Binder design against a Rieske domain-containing protein from Gemmatimonadaceae

Target sequence: MSGADVGTWEPVARVDDVPTDYPLALALVDGRRICLVRVHDEVFAMEDRCPHRDFPLSGGDVVNGCLECPFHGARFDVRTGNCVSGPSEGDAVKVYPVLQVNGVVLLGGSYPVPGARTHDP

Starting minibinder: PPEIFEFRLNFLHDGKPVTIRVRAEVEDGTLEIIDFESNVPPDELPEDYEEIMRRDILEAIERLQ

A model of the two together, with the target as the first chain:
């Protein structure tokens, strides 16, 4: 049993460093690649991987709370990870819980994971 | 001296995006909530949300020193 299994928050960025028009791309020490996106004062975290073809999402633009894949134009809601338009309809990008305190962004584990259903391969 | 912290928590609950915003005073490991806001009604939050939130806030403060 690891002491970091539940409730562990890792500081990953400052809020002021997270853009609103495009994501901040991070490569975490544990091997995860993520995109941070700020909508107003709220920061959201998504896996930096388009589910359609495994392209990075981090080169895309953020418009109206959606991150657009730079390679095929699928748009993903940054709050839920759900594809809202484009060739990846029915797919979702993994999102991560985010805690913000005193201008610091902390990333939680994989709970809860939008679009990750145990019966939906 | 007591220090005021602003916390924001974003997560999914039952497929719904939840945003919680808290202002709290922290002194000597004691946390007192001044303001609490949520984008959803309290009955749409996890049953133990207040206990979980307090734990997460205290852990985050400890991580930041």
């Amino acid at each position: 049993m690891s002491g970091a299994d539940v409730g562990t928050w890792e500081p990953v960025a400052r809020v002021d460093d997270v853009p609103t028009d495009y994501p901040l791309a991070l490569a975490l020490v544990d091997g995860r690649r993520i995109c941070l996106v700020r909508v107003h004062d709220e920061v959201f975290a998504m896996e930096d991987r388009c589910p359609h073809r495994d392209f990075p999402l981090s080169g895309g633009d953020v418009v109206n709370g959606c991150l657009e894949c730079p390679f095929h134009g699928a748009r993903f809601d940054v709050r839920t990870g759900n594809c809202v338009s484009g060739p990846s309809e029915g797919d979702a990008v993994k999102v991560y819980p985010v805690l913000q305190v005193n201008g610091v962004v902390l990333l939680g584990g994989s709970y809860p994971v939008p679009g990750a259903r145990t019966h939906d391969p | 001296p007591p220090e005021i912290f602003e916390f924001r928590l974003n997560f999914l609950h039952d497929g719904k995006p939840v945003t919680i915003r808290v202002r709290a005073e922290v002194e000597d490991g004691t946390l007192e909530i001044i303001d609490f806001e949520s984008n959803v009604p309290p009955d749409e939050l996890p049953e133990d949300y207040e206990e979980i939130m307090r734990r997460d806030i205290l852990e985050a403060i400890e991580r930041l020193q």

All structures and effects on binding described here are computed predictions, presumably reasonable, and none has been measured.

The first candidate changes the binder's Asn39 to Arg and Glu59 to Ser. Its predicted affinity stands below that of the starting design, which remains the running best. Asn39, in a loop, only grazes the target's Arg79. Arginine there forms a salt bridge with the target's Glu42 but brings its positive charge close to Arg79, and the binder's Arg8 loses its own bridge to Glu42. On the helix, Ser59 gives up light contact with the target's Thr8 and Trp9. Either edit could be responsible.

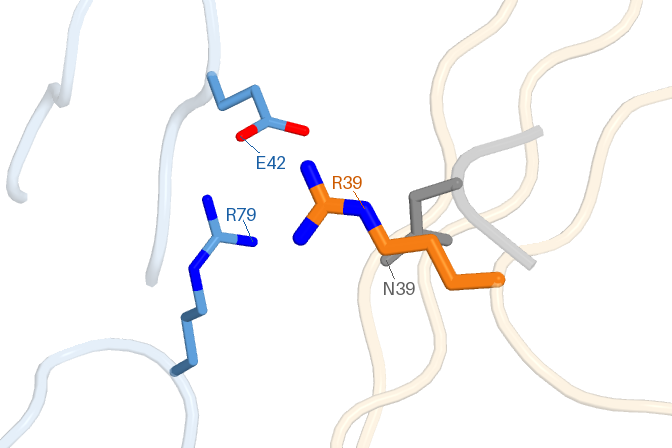
Asn39 to Arg beside the target's Glu42 and Arg79, with the old side chain gray, the new one orange and target residues blue. Each close-up shows one of several predicted models, with close polar atoms joined by dashes; a bond that most other predictions lack is treated as absent in the text.

The next candidate changes Arg63 to Gln on the helix. This leaves an equally good predicted binder, and the edit is not kept. Arg63 hydrogen bonds to the backbone of the target's Trp9 and pairs with its Glu10, whereas glutamine merely brushes Trp9. These polar contacts seem to add little net benefit, perhaps because water competes for them.

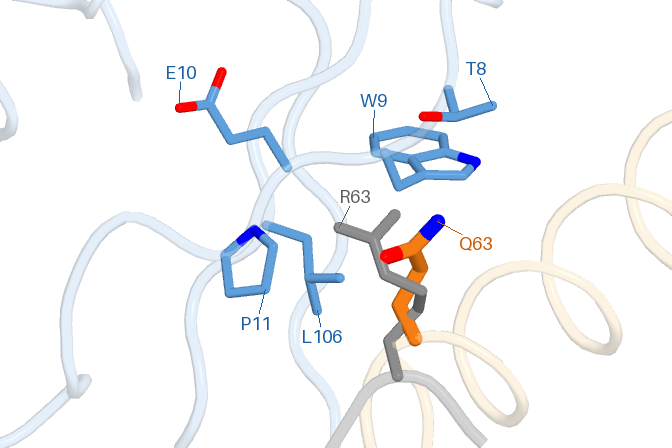
Arg63 to Gln, with the target's Trp9, Glu10 and Pro11.

Glu3 to Gln, Glu6 to Leu and Pro17 to Arg come together. According to the prediction, they make the binder far worse at holding the target, and all are dropped. The complex is too uncertain for new contacts to be read. In the running best, Glu3 and Glu6 on the first strand contribute little contact, while Pro17 on the second rests against the target's Arg79 and Thr80. Arginine there might be repelled by Arg79, but this candidate cannot single out a cause.

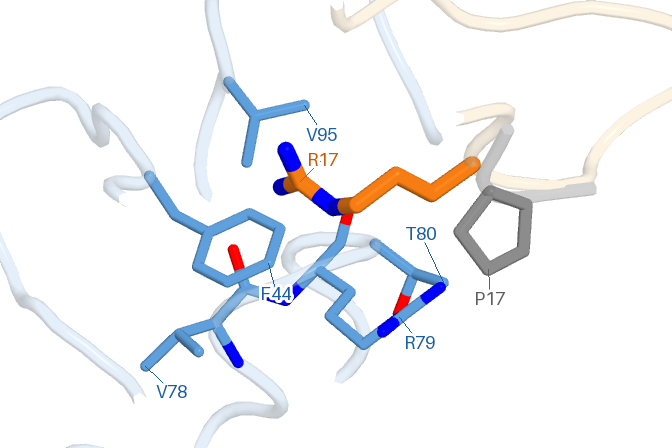
Pro17 to Arg laid onto the earlier design's pose, near the target's Arg79 and Thr80.

Glu6 to Leu is then tried alone. Predicted affinity falls far below that of the running best, again without a reliable pose, and the edit is discarded. It is enough to account for the previous result, leaving the other two edits unjudged. Glu6 only skims the target's Gln100, Val101 and Asn102, so its contacts do not explain the loss. This exposed strand position may need a polar side chain.

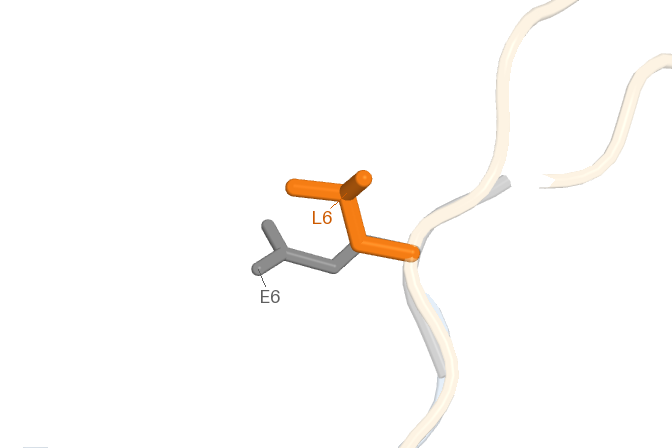
Glu6 to Leu laid onto the earlier design's pose, with no target residue near enough to draw.

Arg8 to Lys and Leu12 to Pro, both on the first strand, leave a weaker predicted binder and are set aside. Lys8 keeps the backbone hydrogen bond to the target's Gln100 but lacks arginine's salt bridges to Asp41 and Glu42. Pro12 still meets the target's Val95 but no longer covers Thr80. Proline also has no backbone NH and tends to disrupt strands, making it a plausible, though unproven, cause.

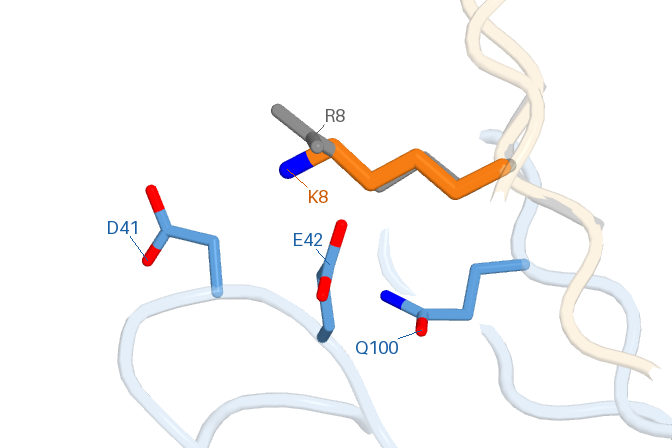
Arg8 to Lys, with the target's Asp41, Glu42 and Gln100.

With Phe7 to Met and Thr19 to Ser, the binder is predicted to hold the target no better or worse, so the running best stays. On the first strand, methionine retains phenylalanine's contact with the target's Val101 but loses Leu99. On the second, Ser19 gains a hydrogen bond to the target's Glu42, while the binder's Asp56 loses one to Trp9. These changes may cancel, or each may matter little.

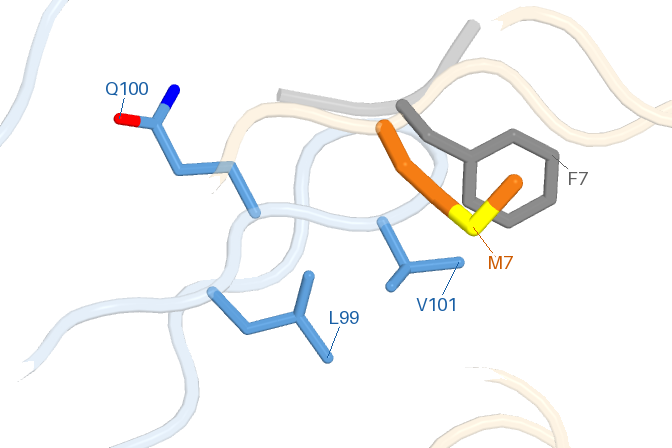
Phe7 to Met, with the target's Leu99, Gln100 and Val101.

The next edit is Asp56 to Ser, on the helix. Predicted affinity stands above that of the running best, and this candidate takes its place. Both residues lie against the target's Trp9 and hydrogen bond to it, but with serine present, the binder's Glu59 also settles against Trp9 and bonds to its backbone. A small, neutral side chain probably suits this spot beside the indole ring better than a carboxylate. The gain comes even though the binder's Arg8 loses its bridge to the target's Glu42.

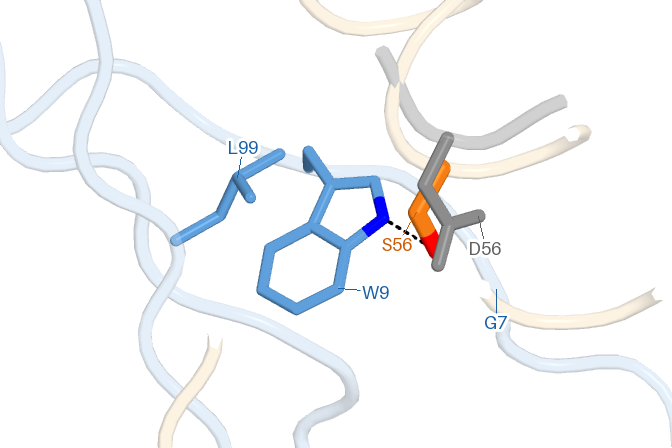
Asp56 to Ser, with the target's Gly7, Trp9 and Leu99.

Phe7 to Val and Arg8 to Thr leave a stronger predicted binder, and both are carried forward. Val7 contacts the target's Val101, though not Leu99, and Thr8 preserves the backbone bond to Gln100. Nearby, the binder's Glu6 gains backbone hydrogen bonds with the target's Asn102, and its Arg21 forms a salt bridge with Asp41. Both new residues are beta-branched and favor strands, so they may steady the edge that pairs with the target. Their separate shares are unknown.

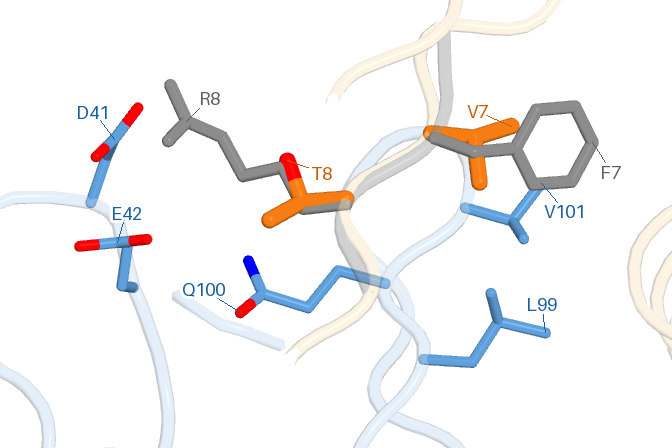
Phe7 to Val and Arg8 to Thr, with the target's Asp41, Glu42 and Leu99 to Val101.

Thr8 to Ile, Pro17 to Ser and Ala60 to Gly follow. The prediction has them making the binder better at holding the target, and this becomes the running best. Ile8 keeps its hold on the target's Gln100 and extends across Asp41 and Glu42. Ser17 retains the target's Arg79 but lets go of Thr80, and Gly60, on the helix, has only faint contact where alanine met Leu106. Elsewhere, the binder's Phe11, Ile52 and Ser56 gain contact with the target's Val6, Ala4 and Leu99, respectively, while Glu6 loses its bonds to Asn102. Broader coverage by isoleucine and a closer seating of the helix are both plausible, but no edit is isolated.

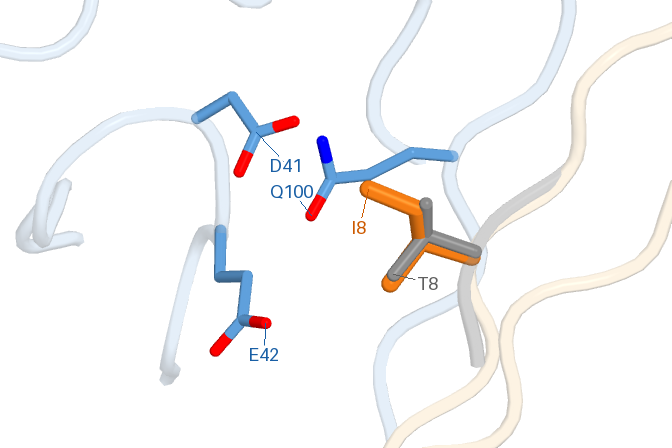
Thr8 to Ile, with the target's Asp41, Glu42 and Gln100.

Val7 to Asn puts predicted affinity below that of the running best and is not adopted. Valine by now sits against both Leu99 and Val101 of the target, whereas asparagine makes only glancing contact with Gln100 and Val101. The contacts just gained by the binder's Phe11, Ile52 and Ser56 also disappear. A polar amide is probably a poor match for this hydrophobic patch, and is less suited to a strand.

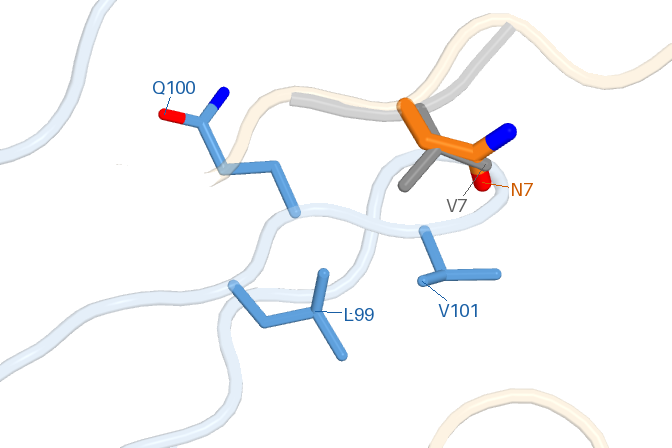
Val7 to Asn, with the target's Leu99, Gln100 and Val101.

Glu3 to Gln, Glu6 to Asp and Ile61 to Val leave a binder predicted to be equally good, and none is retained. Gln3 has no lasting contact, and Val61, on the helix, grazes the target's Val101 as isoleucine does. Asp6 forms backbone hydrogen bonds with the target's Asn102, but the binder's Val7 slips off Leu99. The tolerance of aspartate, set against the result for leucine, fits a preference for a polar or acidic residue at position 6.

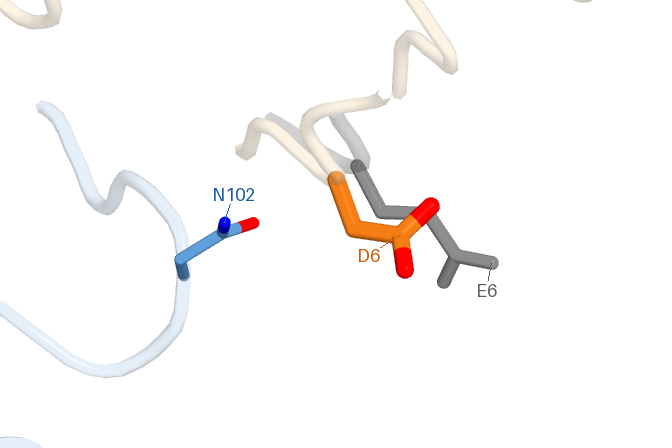
Glu6 to Asp beside the target's Asn102.

According to the prediction, Phe11 to Tyr and Arg21 to Lys make the binder no better or worse at holding the target, so neither is kept. On the first strand, Tyr11 stays against the target's Pro97 but loses Ala4 and Val6. On the second, Lys21 reproduces arginine's salt bridges to the target's Asp41 and Glu42, suggesting that either positive side chain can serve this acidic pair.

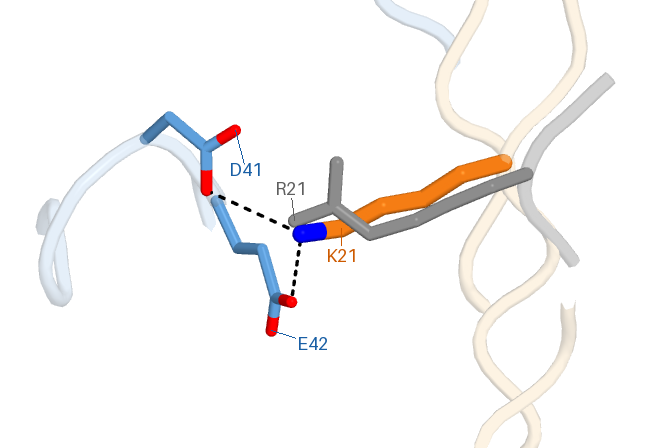
Arg21 to Lys, with the target's Asp41 and Glu42.

Gly15 to Ala and Asp48 to Ala, both in loops, send predicted affinity far below that of the running best and are dropped. No dependable pose emerges. Gly15 only brushes the target's Thr80, and Asp48 its Ser2 and Ala4, so lost contacts hardly explain the result. The binder's own fold may suffer: the turn between its first two strands could need a backbone shape that favors glycine, or Asp48 could help organize the loop before the helix.

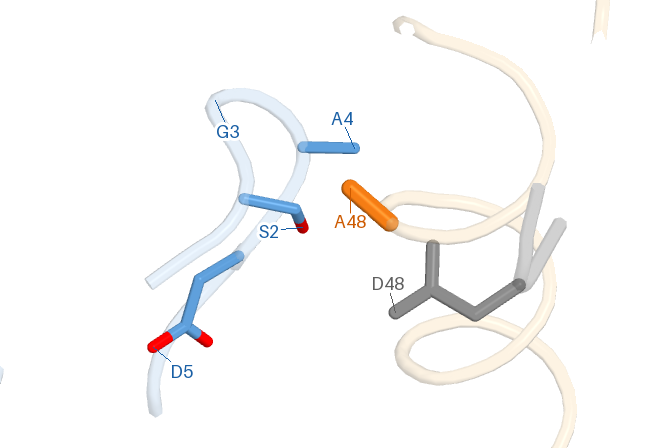
Asp48 to Ala laid onto the earlier design's pose, near the target's Ser2 to Asp5.

Thr19 to Glu and Glu59 to Trp leave a weaker predicted binder, and the running best is unchanged. Glu19 puts a negative charge against the target's Glu42, and the binder's Ile8 loses contact with that residue and Asp41. Trp59 lies against the target's Gly7, giving up glutamate's contact and hydrogen bond with Trp9. Charge repulsion and the poorer hold on Trp9 could each contribute.

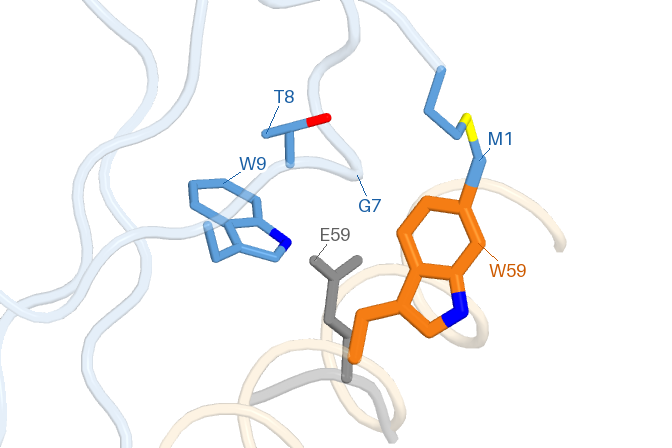
Glu59 to Trp, with the target's Gly7, Thr8 and Trp9.

Val7 to Phe restores the starting residue. The binder is predicted to be no better or worse at holding the target, and valine stays. Phenylalanine meets the target's Val101 but not Leu99. Taken with the methionine and asparagine candidates, this suggests that hydrophobic character matters more here than size. It also hints that the earlier gain from Val7 with Thr8 owed more to position 8, though the surrounding sequence has since changed.

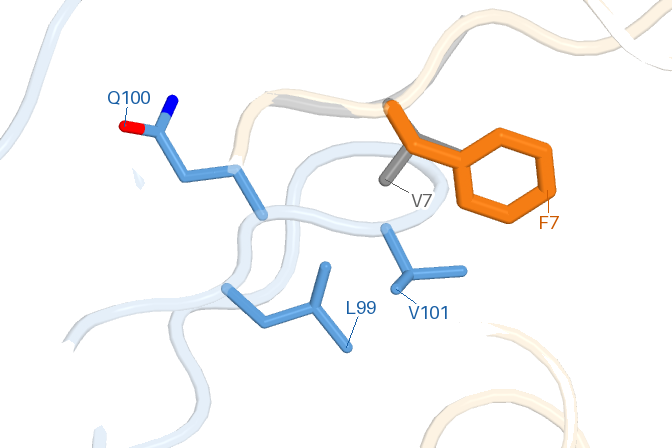
Val7 to Phe, with the target's Leu99, Gln100 and Val101.

After Glu3 to Val and Ile52 to Tyr, predicted affinity stands level with that of the running best, and the edits are not taken up. Val3 makes no persistent contact. Ile52, on the helix, rests on the target's Ala4 and Val6, whereas tyrosine only skims Trp9 and Pro97. The binder's Val7 also loses its hydrophobic contacts, while Glu6 regains backbone bonds to the target's Asn102. These may compensate, but the contacts do not clearly explain the even result.

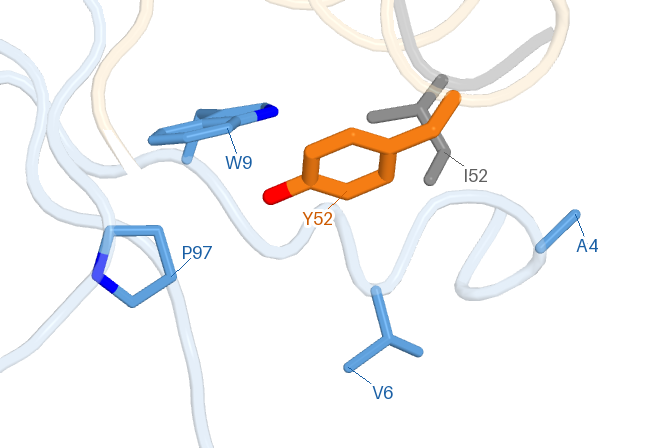
Ile52 to Tyr, with the target's Ala4, Val6, Trp9 and Pro97.

Asp48 to Asn, Gly60 to Ala and Leu64 to Phe leave a weaker predicted binder and are not kept. Asn48 loses the loop's faint contact with the target. Ala60 reaches the target's Val101 and Leu106, and Phe64 covers Val101 and Val104 as leucine does. However, the binder's Val7, Phe11 and Arg63 lose contact with the target's Leu99, Val6 and Pro11, respectively. Extra bulk may shift the helix, although the loop edit could equally be responsible.

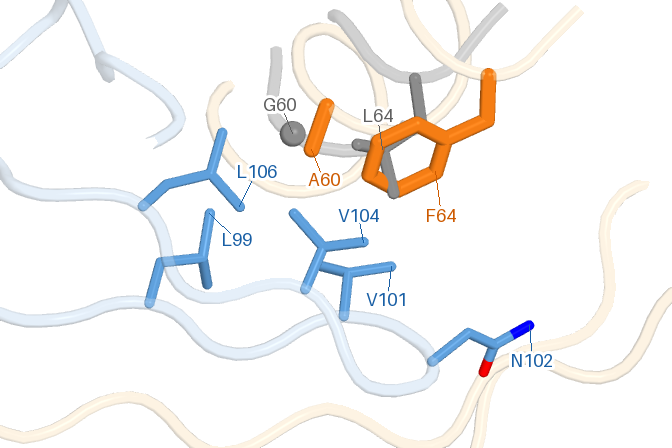
Gly60 to Ala and Leu64 to Phe, with the target's Val101, Val104 and Leu106.

The best design overall carries Phe7 to Val, Arg8 to Ile by way of Thr, Pro17 to Ser, Asp56 to Ser and Ala60 to Gly. It is predicted to bind far better than the start, with a confidently modelled interface.

Final sequence: PPEIFEVILNFLHDGKSVTIRVRAEVEDGTLEIIDFESNVPPDELPEDYEEIMRRSILEGIERLQ

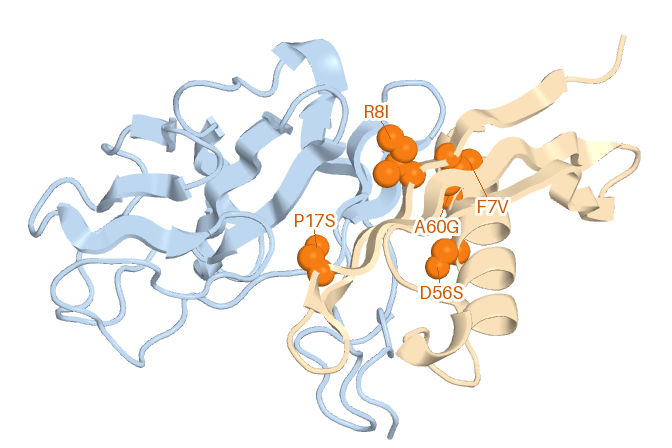
The whole final complex, with the target pale blue, the binder pale orange and side chains that differ from the start as orange spheres.

For this target, the predictions favor a binder strand that pairs with the target's own, through backbone bonds from positions 8 and 10 to Gln100 and Val98. Position 7 needs a hydrophobic side chain facing the target's Leu99 and Val101, and position 8 does well with a beta-branched one. The binder's Leu9 covers Trp9 and Leu99, an aromatic residue at 11 meets Pro97, and Leu12 lies against Thr80 and Val95. Arginine or lysine at 21 complements the target's Asp41 and Glu42.

On the helix, the predictions favor serine at 56 and, less certainly, glutamate at 59, both against the target's Trp9. The best design also has glycine at 60 and leucine at 64, the latter over the target's Val101 and Val104, while positions 52 and 63 appear tolerant. The clearest things to avoid are leucine at 6 and asparagine at 7. Evidence from combined edits also argues against proline at 12, like charges beside the target's Glu42 or Arg79, added bulk at 60 and 64, and replacing the binder's Gly15 and Asp48, even though those loop residues hardly meet the target.